The starting design was a 76-residue minibinder directed at the flagellar protein FliT from Rhodocyclales.

Target sequence: MPHELEHYETMCRISIMMLEAARQNDWTRLGLLEAEVAGLRDHLQALGEAGKPSELSESQRARKRELIQLMLDHDREIRQHTEPWMASMRRLFAGASIEKNLRKAYGTGH

Starting binder sequence: SEEEKEEIKEDKERIERAKELFEDVKKEFKKVMRSKDDEKESEIEQVIKILKLFLKLFKFRRWLKKEEPSLNKPPK

Modelled complex:
Amino acid sequence: MPHELEHYETMCRISIMMLEAARQNDWTRLGLLEAEVAGLRDHLQALGEAGKPSELSESQRARKRELIQLMLDHDREIRQHTEPWMASMRRLFAGASIEKNLRKAYGTGH
Amino acid sequence: SEEEKEEIKEDKERIERAKELFEDVKKEFKKVMRSKDDEKESEIEQVIKILKLFLKLFKFRRWLKKEEPSLNKPPK
């Protein structure tokens, strides 16, 4: 098994765990898993820069494409959880400013 | 190719939105640092960590698309 394909297999397995973390809004665990995937990506990039050409067979290249598609599918669902969180945070920071401005405009209520 | 251009545009917009939120959070963090409210400071630090994580996720997705350009079809 080429090291390149082993890395993609491992990254895909981790991406499933990342999706589970995102479903639970467990951002701490998602961050730890992202760091593992980033390390594998960095290693793949270092192997390519070392000048060794990829020696994947046609069936191994097809598997690599399948793994990348799976990871992109998992990322799409992960985004369904991260984007609402970001929208909520943006509202919270805007809300703090709105509350202060309302107090100045209307003064003290009952 | 038009599908690829639209996906790239959407990714850029998401990144810009995340950067805008990151800047807003940084401004609030500076206010908290001046007030020395340790509890609020910790909450803001957690938000910053999560925003940095989301930016890393965007970068990883872009790397995947570069590794296999044939998969740059529009999302459903």

The structures and binding outcomes described here were all computed rather than measured. The binder's second helix made most of the interface, running from target W27 and W85, past E34, to a largely nonpolar patch around Y8, M11, I68 and L72. Its first helix lay against target M86, M89, R90 and F93. Each mutation below was made in the binder, on the running best, which began as the starting design.

## Design 1: L21→E/F54→S

Binder L21 rested on target M86, M89 and R90, and binder F54 on target W27, T82, W85 and M86. Replacing both was predicted to leave binding about the same, and the pair was not kept. The two polar side chains only grazed the target, while the binder shifted, bringing its Q46 against target W85 and its K49 into a hydrogen bond with target T28. These contacts may have offset the lost packing.

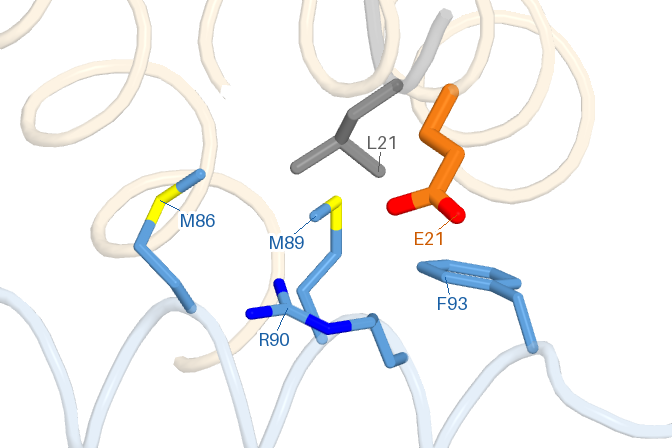
L21→E, with the old side chain in gray, the new one in orange, and target M86, M89, R90 and F93 in blue. Throughout, dashed lines are the polar contacts of just the one model drawn; the text follows the consensus of the predictions, so the two can differ.

## Design 2: I50→N

In the binder's second helix, I50 lay against target W27 and W85. Asparagine was predicted to improve binding, and this design became the running best. N50 touched the same two tryptophans, so the contacts did not explain the gain, although a small amide may suit the partly polar edge of an indole ring.

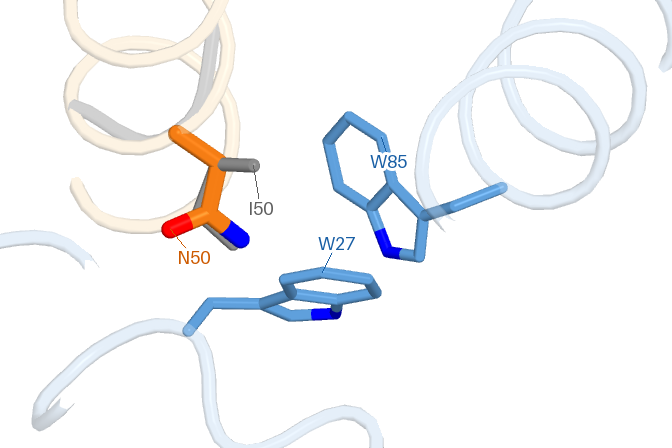
I50→N beside target W27 and W85.

## Design 3: R14→P/L57→I

Binder R14 formed a salt bridge with target E83 but sat near the like-charged R79, while binder L57 touched target E34. Predicted binding was essentially unchanged, and the running best stood. P14 packed against target R79, and I57 against target M18 and L30. Removing the arginine eliminated both an attraction and a repulsion, which may have cancelled.

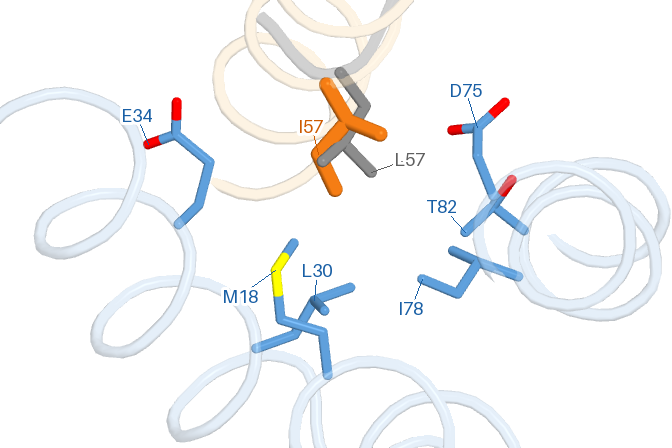
L57→I among target M18, L30, E34 and I78.

## Design 4: D24→K/K40→L

Binder D24, in the first helix, only brushed target F93, and binder K40, in the second, had no stable partner. Together the mutations were predicted to strengthen binding, and they joined N50 in the running best. K24 now lay on target F93 and L40 on target L102. Binder E28 and E43 also reached target I98 and Y106, respectively, and binder D37 formed a salt bridge with target R103. Leucine and the hydrocarbon stem of lysine plausibly extended the nonpolar interface, but neither mutation could be credited alone.

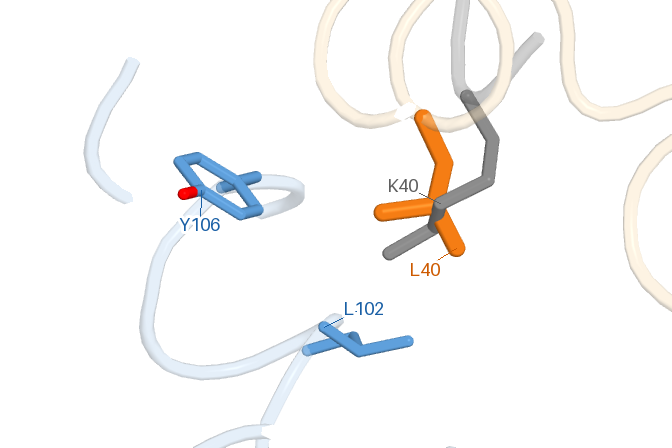
K40→L beside target L102 and Y106.

## Design 5: L21→M

Binder L21 contacted target M86, M89 and R90 from the first helix. Methionine was predicted to impair binding and was discarded. It retained M89 and R90 but lost M86, and binder E28 parted from target F93. The flexible, unbranched chain may have filled this site less snugly.

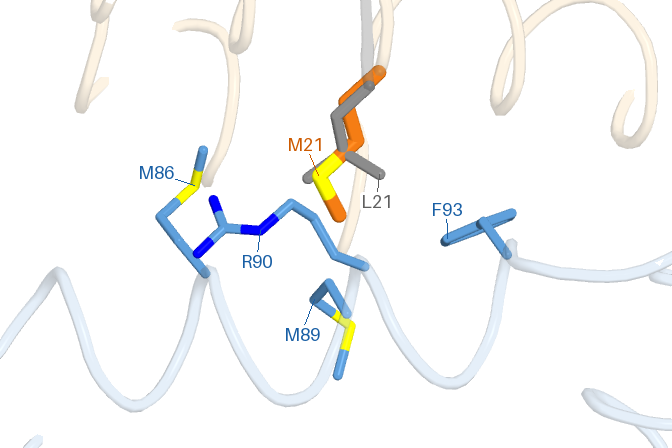
L21→M with target M86, M89, R90 and F93.

## Design 6: V47→I/R61→L

Binder V47 touched target W85 and M89, and binder R61 paired with target D75 close to the like-charged R79. The mutations had no clear effect on predicted binding and were not retained. I47 added target F93 and Y106 to its partners, while L61 touched D75 without a salt bridge. Extra packing and relief of repulsion may have balanced the lost charge pair.

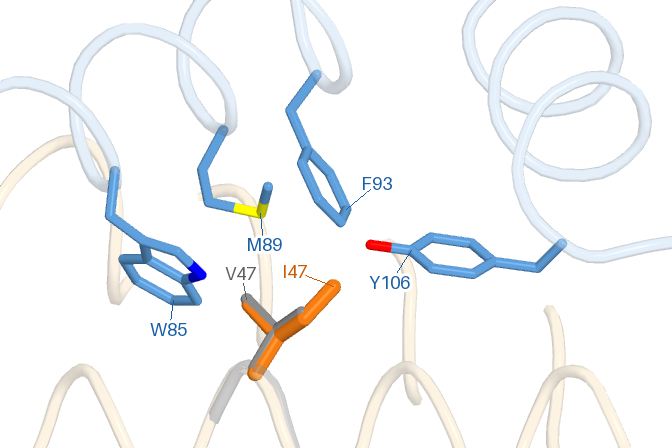
V47→I among target W85, M89, F93 and Y106.

## Design 7: W63→F

Late in the second helix, binder W63 spanned target Y8, M11, R41, L44 and Q45. With phenylalanine, binding was predicted to stay about level, so the running best was unchanged. The smaller ring lost Y8 and M11 but held the rest, suggesting that it supplied enough aromatic packing in this setting.

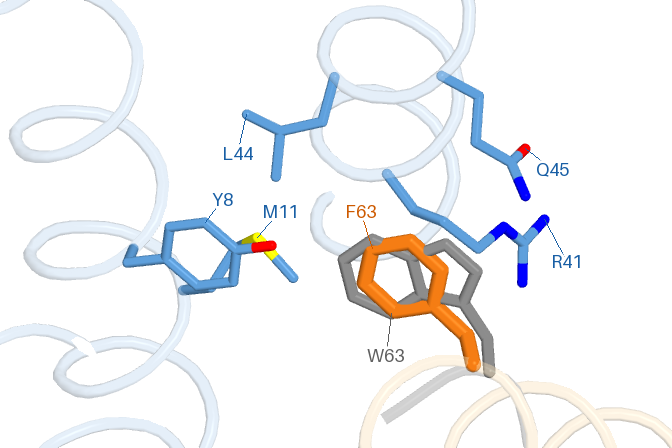
W63→F against target Y8, M11, R41, L44 and Q45.

## Design 8: E43→A

Binder E43, early in the second helix, leaned on target Y106. Shortening it to alanine was predicted to diminish binding, and glutamate stayed. A43 still touched Y106, and contacts even appeared elsewhere, including binder V47 with target F93. The contacts therefore offered no clear reason for the loss.

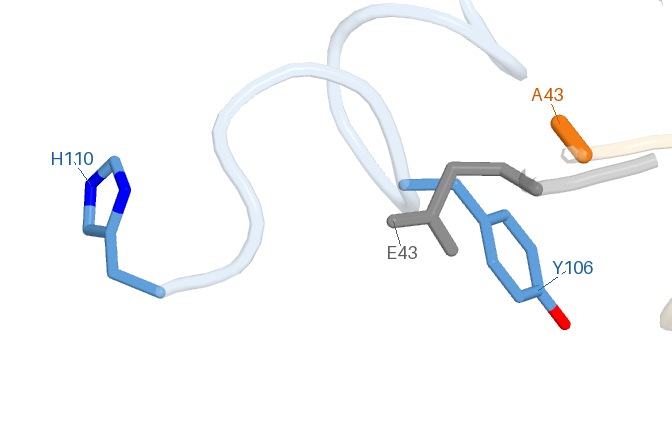
E43→A near target Y106 and H110.

## Design 9: V25→A

From the first helix, binder V25 pressed against target F93. This mutation was predicted to weaken binding and was dropped. A25 still met F93, but binder D37, L40 and E43 lost their respective target partners R103, L102 and Y106. Valine's bulk may have helped hold that neighbouring stretch of the interface in register.

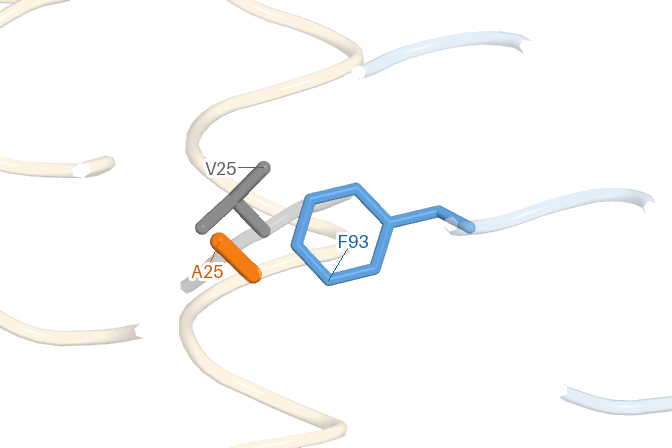
V25→A beside target F93.

## Design 10: L21→M/W63→F

This design altered both binder L21, on target M86, M89 and R90, and binder W63, on target Y8, M11, R41, L44 and Q45. The combination was predicted to impair binding severely and was rejected. M21 traded M86 for target F93, F63 lost Y8 and M11, and binder E67 approached the like-charged target E4. Since W63→F alone had been neutral, the smaller ring may have been tolerable only while the rest of the interface was intact.

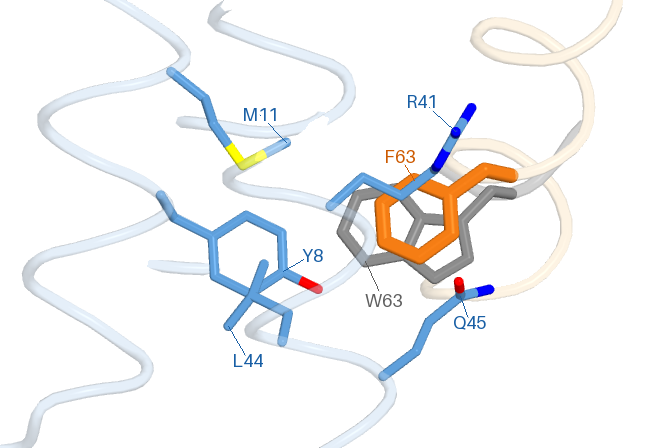
W63→F in the double mutant, with target Y8, M11, R41, L44 and Q45.

## Design 11: I44→N

Binder I44 met target F93 from the second helix. Asparagine here was predicted to diminish binding, so isoleucine was retained. N44 made no lasting contact with the target, probably because a polar amide was a poor replacement for branched hydrocarbon against a phenyl ring.

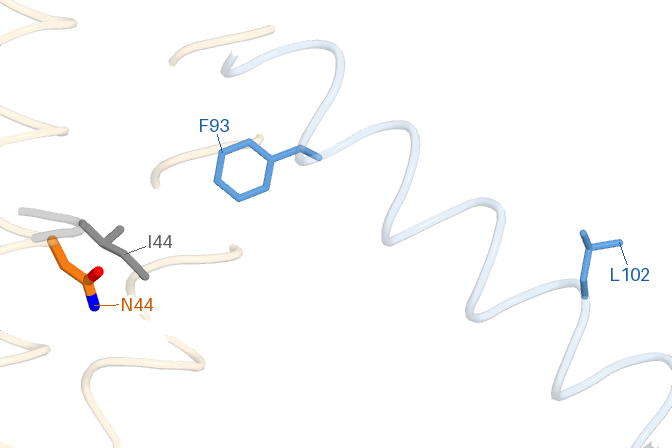
I44→N near target F93 and L102.

## Design 12: L57→Y

Midway along the second helix, binder L57 lay against target E34. Tyrosine was predicted to weaken binding greatly and was not kept. Y57 nevertheless retained E34, reached target M18 and I78, and hydrogen-bonded to target D75. The added contacts did not account for the result, though fitting a large ring and burying polar groups may have cost more than they returned.

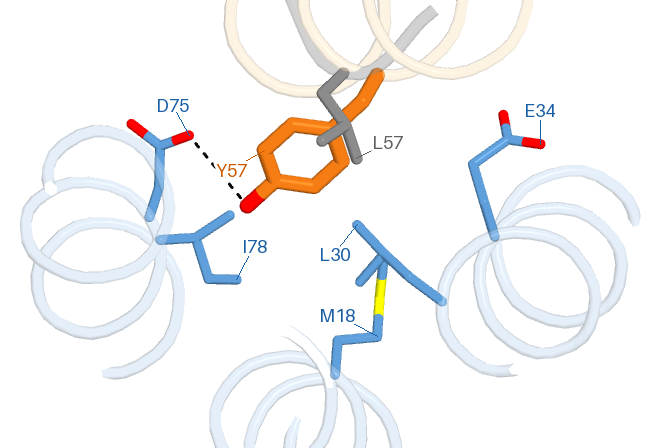
L57→Y among target M18, L30, E34, D75 and I78.

## Design 13: L57→H

The same binder leucine, next to target E34, was changed to histidine. This was predicted to diminish binding sharply, and L57 remained. The binder could not be placed reliably, so no new contacts could be assigned. Together with the isoleucine and tyrosine results, this suggested a site better suited to aliphatic side chains than to polar rings.

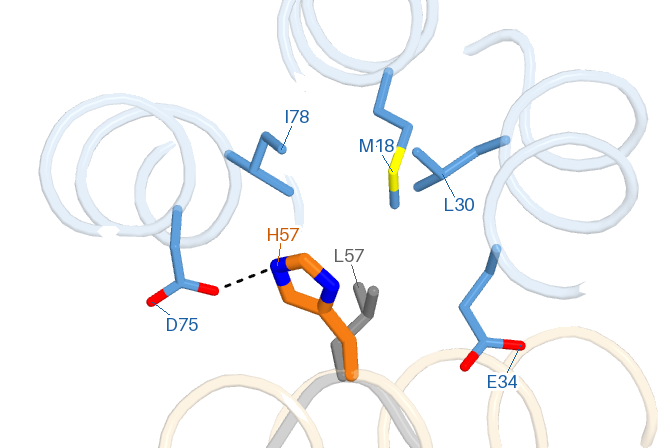
L57→H with target M18, L30, E34, D75 and I78.

## Design 14: L21→M/F58→T

Binder L21 sat on target M86, M89 and R90, whereas binder F58 only skimmed target R79 and E83. The pair was predicted to impair binding and was set aside. M21 again lost M86, and T58 had no consistent partner. The outcome resembled that of L21→M alone, so the methionine may have sufficed to cause it.

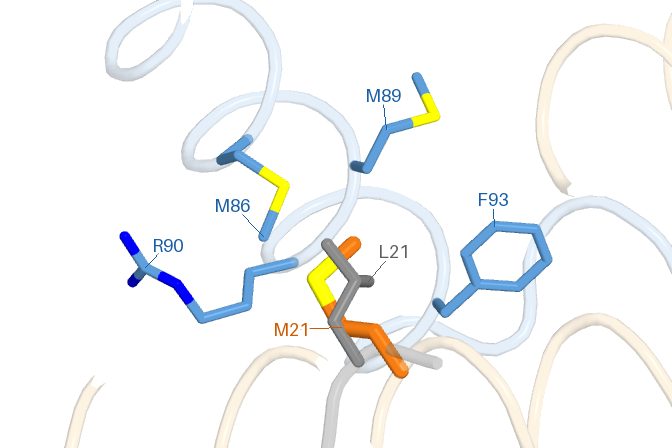
L21→M in the double mutant, with target M86, M89, R90 and F93.

## Design 15: F54→L

The ring of binder F54 sat among target W27, T82, W85 and M86. Leucine was predicted to weaken binding, leaving the running best in place. L54 lost M86, the binder shifted, and its L21 also left that methionine. The ring may have helped set the binder's orientation, although the neutral result with serine in design 1 suggested that another arrangement could compensate for its absence.

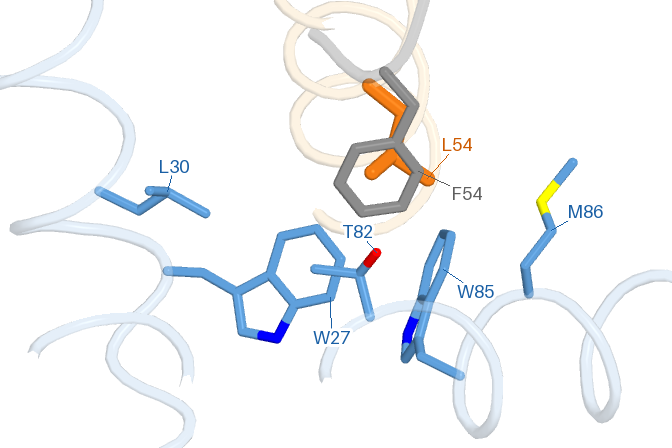
F54→L among target W27, L30, T82, W85 and M86.

## Design 16: K24→F

Binder K24, introduced in design 4, lay along target F93. Phenylalanine was predicted to impair binding greatly, and lysine was kept. Rather than stacking on F93, F24 made no persistent target contact, and binder L21 lost target M86 and M89. The rigid ring may have unseated the first helix where a flexible chain could adapt.

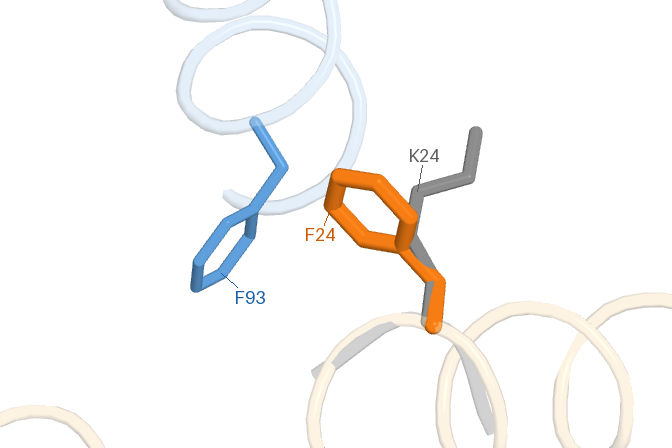
K24→F near target F93.

## Design 17: L51→F

In the second helix, binder L51 contacted target W85 and M86. The mutation was predicted to diminish binding and was not carried forward. F51 kept only W85, the binder moved, and its L21 lost target M86 as well. The ring was probably too bulky for the space leucine had occupied.

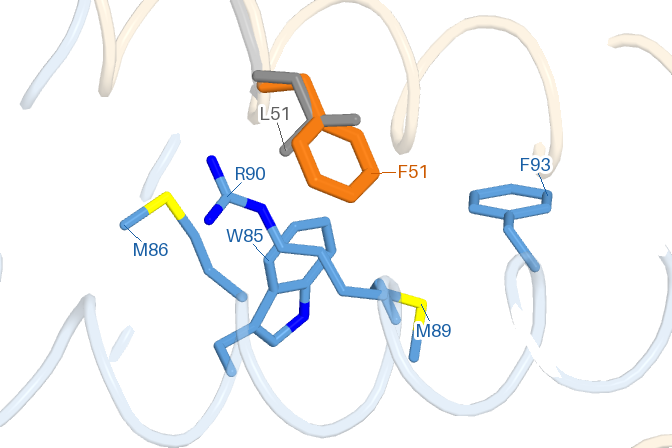
L51→F beside target W85, M86, M89, R90 and F93.

## Design 18: L21→W

Tryptophan replaced binder L21 at its site on target M86, M89 and R90. It was predicted to weaken binding, and the running best held. W21 lay on target R90, F93 and A94, away from both methionines, and binder V25 lost F93. The indole seemed too large to settle where leucine had.

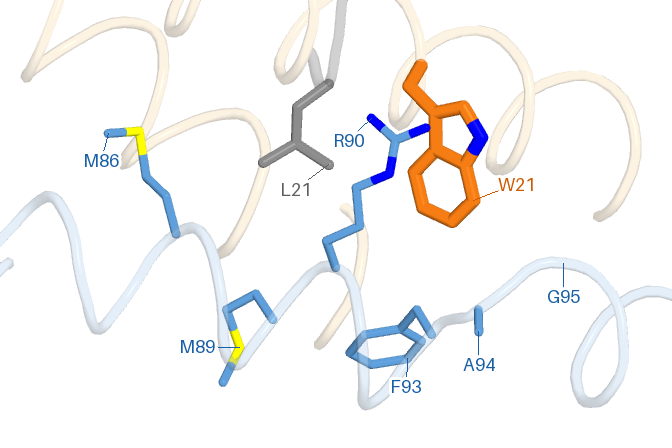
L21→W with target M86, M89, R90, F93 and A94.

## The final design

The overall best was design 4, which carried D24→K/K40→L/I50→N. Its interface was modelled with confidence, and together these mutations were predicted to boost binding greatly over the starting design.

Final binder sequence: SEEEKEEIKEDKERIERAKELFEKVKKEFKKVMRSKDDELESEIEQVIKNLKLFLKLFKFRRWLKKEEPSLNKPPK

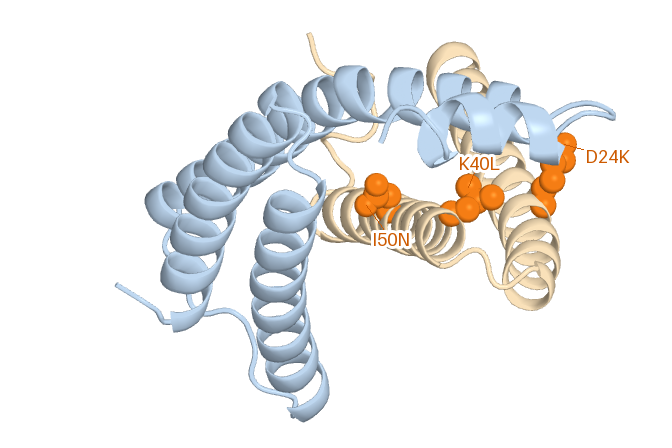
The final complex, with the target in pale blue, the binder in pale orange and the side chains that differ from the start as orange spheres.

## What the predictions favored

The predictions favored a long, mostly nonpolar interface with closely fitted side chains. At its centre, binder L21, L51 and F54 covered the target surface formed by W27, W85, M86 and M89. Every single replacement at these positions lost contact with M86 and was predicted to weaken binding, although L21→E/F54→S was tolerated in a shifted pose. Beside the target's tryptophans, asparagine was preferred to isoleucine at binder position 50.

Around target F93, the predictions favored branched hydrocarbon at binder V25 and I44 and a flexible lysine at 24. That lysine, together with binder L40, extended the interface to target L102, R103 and Y106, where binder E43 was preferred to alanine. At the other end, binder F60, W63 and L64 covered target M11, L44, I68 and their neighbours, with tryptophan the safer aromatic at 63.

The changes to avoid were rings at binder positions 21, 24 and 51, polar rings in place of an aliphatic side chain at 57, methionine at 21, alanine at 25 or 43, and a polar amide at 44. Added contacts alone were a poor guide, and predicted binding appeared to depend more on how well each side chain fitted its site.